# Reading a catalase minibinder, mutant by mutant

The target is catalase from Betaproteobacteria: MGIGAIQSSSTYAPQASAPARSATRSESTQAAQLQYSPEDQAKIDQLKTRDLKVRQHEQAHLAAAGSLATSGATYTYQRGPDGVNYAVGGEVNIDTSPGRTPEETIAKARQVQAAALAPADPSGQDRSVAASAGQMALQAQAEISAKQQQVQRGYDLSEKQSTIDILA

The starting design is a 79-residue minibinder: SDAEEAVRELKERADRVLRRIAELMKEAGFPHVVILNFYFDEDSTVEDMQRFFLETLKDNPELLRMAERAIREEEEAQQ

Predicted complex (target, then binder):
Amino acid sequence: MGIGAIQSSSTYAPQASAPARSATRSESTQAAQLQYSPEDQAKIDQLKTRDLKVRQHEQAHLAAAGSLATSGATYTYQRGPDGVNYAVGGEVNIDTSPGRTPEETIAKARQVQAAALAPADPSGQDRSVAASAGQMALQAQAEISAKQQQVQRGYDLSEKQSTIDILA
Amino acid sequence: SDAEEAVRELKERADRVLRRIAELMKEAGFPHVVILNFYFDEDSTVEDMQRFFLETLKDNPELLRMAERAIREEEEAQQ
Repeated sequence: MGIGAIQSSSTYAPQASAPARSATRSESTQAAQLQYSPEDQAKIDQLKTRDLKVRQHEQAHLAAAGSLATSGATYTYQRGPDGVNYAVGGEVNIDTSPGRTPEETIAKARQVQAAALAPADPSGQDRSVAASAGQMALQAQAEISAKQQQVQRGYDLSEKQSTIDILA
Repeated sequence: SDAEEAVRELKERADRVLRRIAELMKEAGFPHVVILNFYFDEDSTVEDMQRFFLETLKDNPELLRMAERAIREEEEAQQ
């Protein structure tokens, strides 16, 4: 006996024999009228608030990172009692590889630093990323200074025929 | 409050895991940084925190291994 086969209510697409709109409307209306428990509704509200904060935070990183963002934001979700998935965390990937020149590396490092600190409430990691970018900029500046010193030394050698070098 | 303190402790644990992942990425010479943000509430658990790192990084096997290592080290530090 196929009482379970009476999922001929599974003829969903065309036919509620009753006015389809009325039957469908009643079922949808019942679902909408089924208020979540106060505990469930509080959880839904917490999830909605957190979802907004997560998305705003990652969007701030992306906006400031611009072309250094290697992907859009990726979110991790928690399913609420309403069956909806809410963002509870996120990921942004930012290119921190050196530029083609030390000057490009400095510019990139400053953009990484700005991107890391872009959200209104930067995390501990955000501040760590900013600090690391600062170190990258310092190292690139040292490369520029060393390169300038090499050029200067080459120039000095070419003009330093009459100068006495006293070795201690 | 008990709930506020539980959330604070969970944030501190997550921050230790995250810092360790960042260290491992730097040691491995990754050309990019992964900025991970997880928002805790009063219902969040250590398992939720750990799952966040693992799920977020699951598509990169090297990063997943770093997350697994960081999680294990942080758990051992709790012992």

Nothing here is measured in the lab: all structures and binding effects are computational predictions.

1. Taken alone, the V33W mutant is predicted to bind less tightly than the starting sequence, our first working design. V33 sits on the binder's strand, hydrogen bonding backbone to backbone with target I94 while its side chain rests against target T96 and V129. With tryptophan there, the binder cannot be placed reliably on the target. The double ring is probably too bulky for a space that suits valine, and V33 stays.

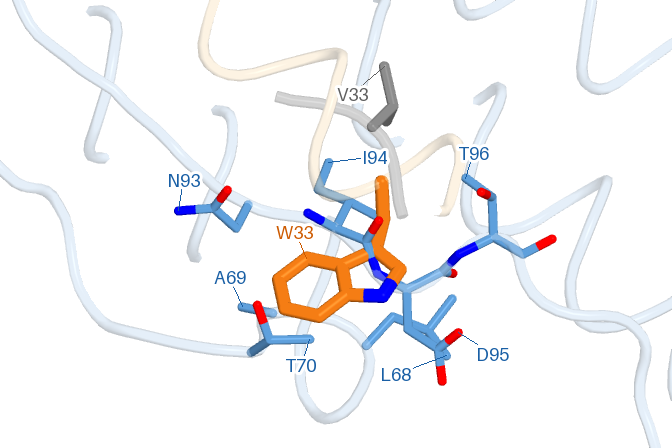
V33W laid onto the earlier design's pose, with the old side chain in gray, the new one in orange and target residues, including I94, D95 and T96, in blue. These views use one predicted model apiece and draw its polar contacts as dashes; the description keeps to bonds found in a majority of the models.

2. With F38S, the binder is expected to hold the target less tightly. Farther along the strand, binder F38 lies against target V88, whereas the serine mutant yields no trustworthy model of the complex. A small polar side chain is likely a poor substitute for a ring covering a hydrophobic neighbor, so the edit is dropped.

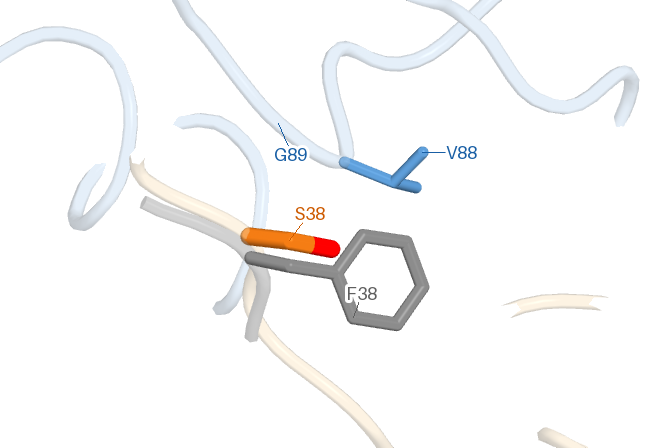
F38S on the binder, beside target V88 and G89.

3. The D15L+F30V double substitution reduces predicted affinity. Binder D15, in the first helix, only grazes target G124, and binder F30, in a loop, only grazes target T96. The mutant's position on the target is uncertain, and such light contacts do not explain the loss. Neither edit can be blamed individually, and neither is kept.

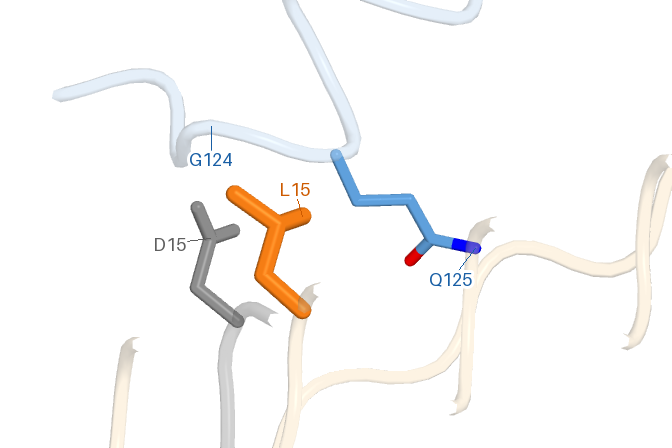
The binder's D15L edit, with target G124 and Q125.

4. On its own, H32T gives a mutant computed to bind about as tightly as the working design. At the start of the binder's strand, histidine leans on target N93, while threonine meets target I94 and D95 instead. The trade appears roughly even, and H32 remains.

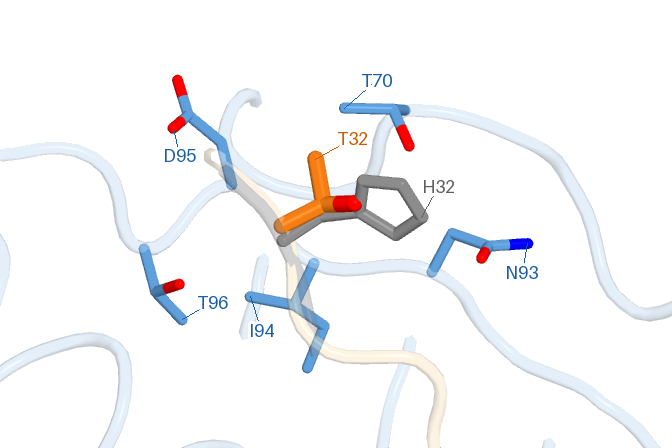
H32T on the binder, near target N93, I94 and D95.

5. With F40P, the binder is predicted to bind far more tightly. This loop position, just past the strand, makes only glancing contact with target R50 before and after the edit, although neighboring binder Y39 gains packing against target V88. Proline restricts the backbone, so it may hold the end of the strand in a shape that fits the target. The contacts alone hardly account for so large a gain. F40P joins the working design.

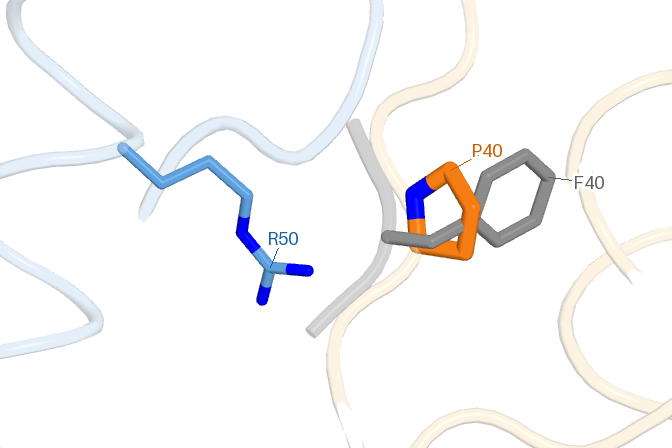
F40P on the binder, next to target R50.

6. The F38L substitution lowers computed affinity. In the current working design, binder F38 only brushes target V88 and G89, and leucine does the same, so the contacts offer no clear explanation. Since both serine and leucine fall short here, the ring's size or shape may matter beyond simple hydrophobicity. F38 is retained.

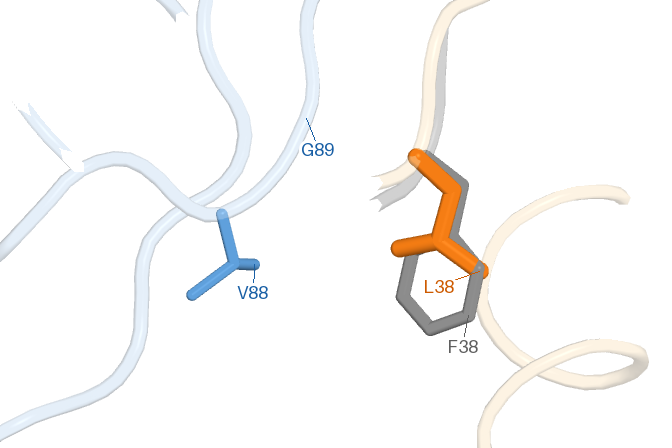
F38L on the binder, beside target V88 and G89.

7. Taken alone, the Y39E mutant is predicted to roughly match the working design. On the binder's strand, Y39 lies against target R50, K53, V54 and V88 and hydrogen bonds to target H57. Glutamate gives up the H57 bond and V88 packing but forms a salt bridge with K53, and the backbone-mediated bonds to R50 and V88 survive. Elsewhere, binder N37 settles against target H57, and binder K11 comes close to the similarly charged target K53. Gains and losses plausibly cancel, and Y39 stays.

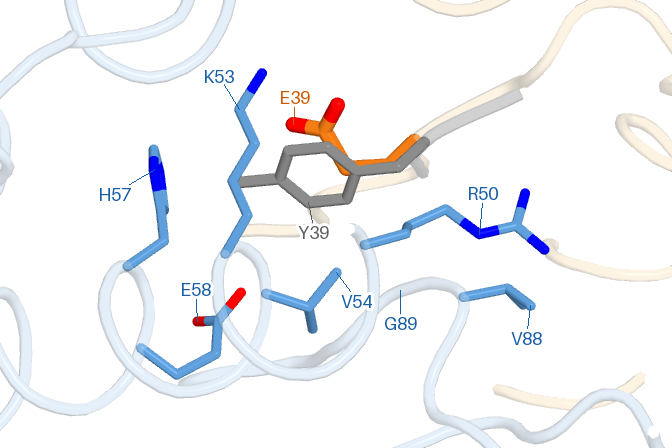
Y39E on the binder, among target R50, K53, V54, H57 and V88.

8. With T56N, the binder's modelled hold on the target weakens. T56, in the binder's second helix, hydrogen bonds to target T76 and touches target E91. Asparagine does both too, leaving the drop unexplained by contacts. Threonine's branched shape may simply fit better, and the edit is set aside.

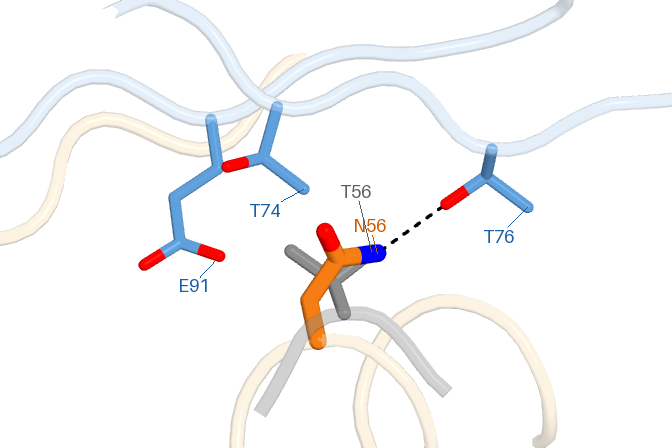
T56N on the binder, with target T74, T76 and E91.

9. The A22E+N37T pair enhances predicted affinity. In the binder's first helix, A22 has no lasting contact with the target, but the longer glutamate reaches target Q125, lying against it and forming a hydrogen bond. On the strand, binder T37 preserves asparagine's bonds to target E58 and the backbone of target G90, and adds a hydrogen bond and packing with target H57. Binder Y39 loses its packing against target V88. Either new polar contact could contribute, so neither edit gets sole credit. Both are carried forward.

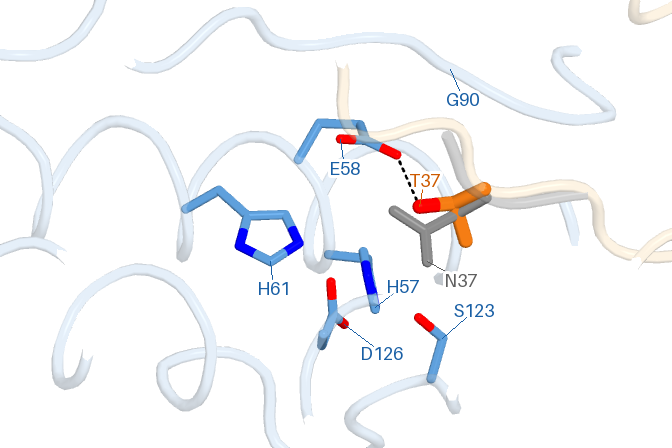
The binder's N37T edit, near target H57, E58, H61 and G90.

10. By itself, P31V is expected to leave binding about as tight as in the working design. Binder P31, in the loop before the strand, skims target D95, T96 and S97. Valine, which has the backbone NH that proline lacks, makes backbone hydrogen bonds with T96 and S97 and rests against S97. However, binder I35 loses its packing with target Q125, which may offset these additions. P31 stays.

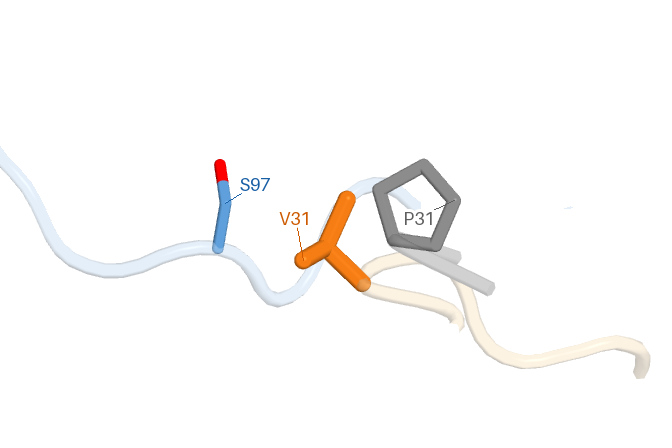
P31V on the binder, next to target S97.

11. With F52I, the binder is predicted to bind less tightly. From the second helix, binder F52 spreads over target T76, G89 and G90. Isoleucine keeps T76 but trades the glycines for target V88. Binder E42 gains a hydrogen bond to target Q46, while target Q125 loses its bond to binder E22 and its packing with binder I35. Glycines leave the backbone exposed, and a flat ring probably covers that surface better than a branched side chain. The working design keeps F52.

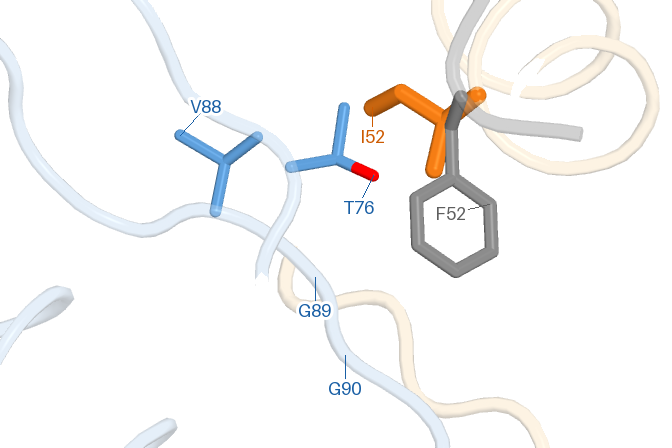
F52I on the binder, with target T76, V88, G89 and G90.

12. The E42N substitution sharply reduces computed affinity. Binder E42 is a loop residue that scarcely meets target Q46, yet the mutant has no dependable placement on the target. That faint contact cannot explain such a large effect. One possibility is that the loop's overall negative charge matters, since binder D41 and D43 form salt bridges with the patch made by target K43 and R50. E42 is retained.

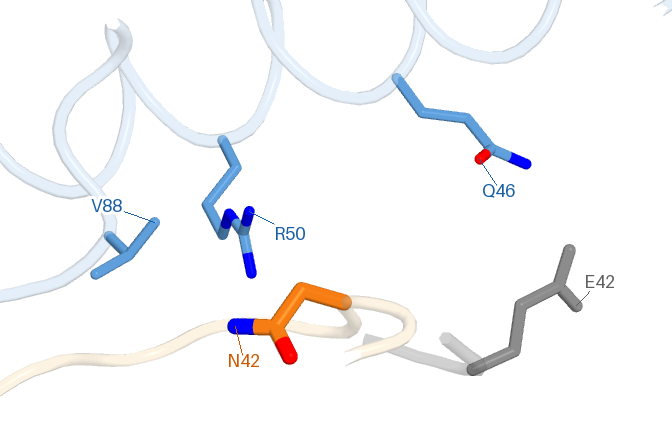
E42N laid onto the earlier design's pose, with target Q46, R50 and V88.

13. Taken alone, the L18A mutant is modelled as binding more tightly than the working design. Both leucine and alanine touch target Q125 from the binder's first helix, but the surrounding contacts shift. Binder D15 now sits against target G124 and hydrogen bonds to its backbone, and binder R19 meets target Q125. Meanwhile, binder E22 and I35 lose contacts with that glutamine. The smaller side chain may let this part of the helix settle closer to the target. L18A is carried forward.

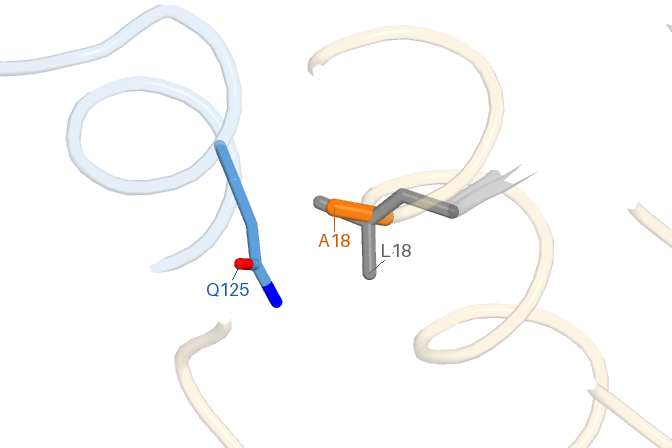
L18A on the binder, beside target Q125.

14. With T37N+Y39E, the binder is predicted to bind about as tightly as before. At binder position 37, asparagine reproduces threonine's contacts with target H57, E58 and G90. At position 39, glutamate again exchanges contact with target H57 for a salt bridge to target K53. Because Y39E was also neutral alone, position 37 probably accepts either small polar residue in this setting. Neither edit is adopted.

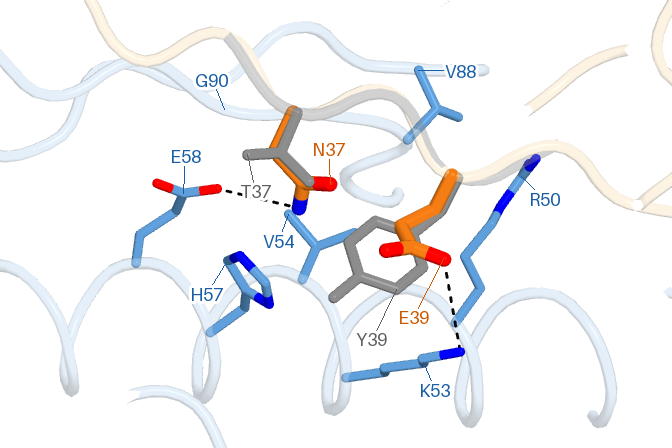
T37N+Y39E on the binder, among target R50, K53, H57, E58 and G90.

15. The D15S substitution is roughly neutral for predicted affinity. In the binder's first helix, serine maintains aspartate's hydrogen bond to the backbone of target G124 but loses the packing against it. Elsewhere, binder D41 gains contact with target Q46, and binder E55 with target T76. Hydrogen bonding may matter more than charge at this position. The working design keeps D15.

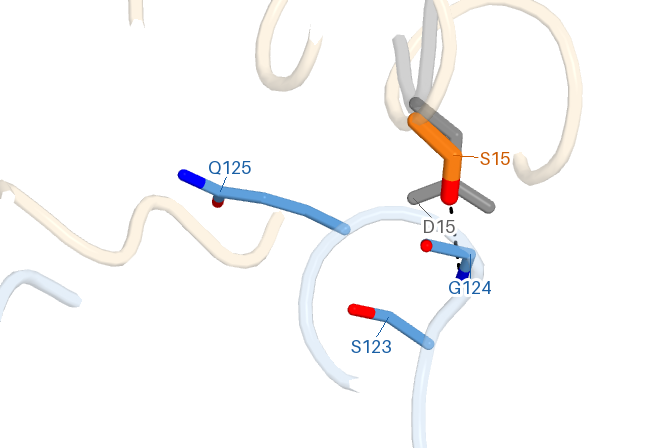
D15S on the binder, near target S123, G124 and Q125.

The best design of the series carries L18A+A22E+N37T+F40P and is predicted to bind far more tightly than the start.

Its sequence is: SDAEEAVRELKERADRVARRIEELMKEAGFPHVVILTFYPDEDSTVEDMQRFFLETLKDNPELLRMAERAIREEEEAQQ

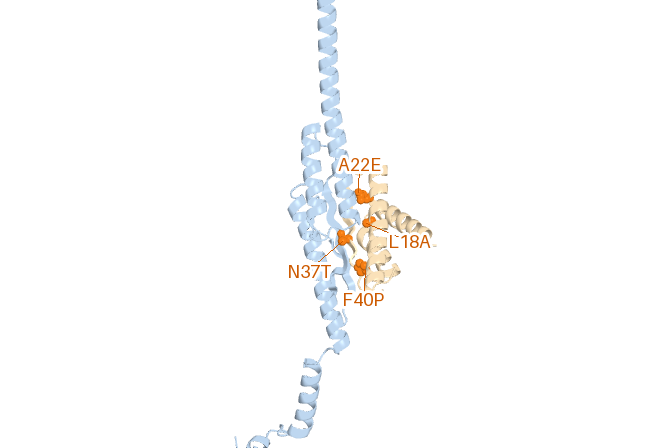
The whole final complex, with the target in pale blue, the binder in pale orange and the side chains that differ from the start as orange spheres.

What does this target want from a binder? The predictions favor an extended stretch, binder residues 31 to 39, that pairs backbone to backbone with target V88, G90, V92, I94, T96 and S97. Along it, the binder's branched hydrophobic V33 and I35 meet target V129, a small polar residue at 37 faces target H57 and E58, and phenylalanine is preferred at 38. Binder position 39 takes tyrosine or glutamate, and positions 31 and 32 also show some latitude.

Beyond the strand, the models favor proline at binder position 40, followed by an acidic loop near target K43 and R50. In the second helix, binder F52 covers target G89 and G90, and binder T56 hydrogen bonds to target T76. The first helix does best with a small residue at 18 and polar neighbors: in the final model, binder D15, E22 and K26 hydrogen bond to target G124, S128 and S132, respectively.

On the binder, the predictions argue against tryptophan's bulk at 33, removing the rings at 38 or 52, the D15L+F30V pair, and asparagine at 56 or especially 42. Positions 40 and 42 hardly touch the target yet produce the largest predicted changes, so a residue with little direct contact still deserves care.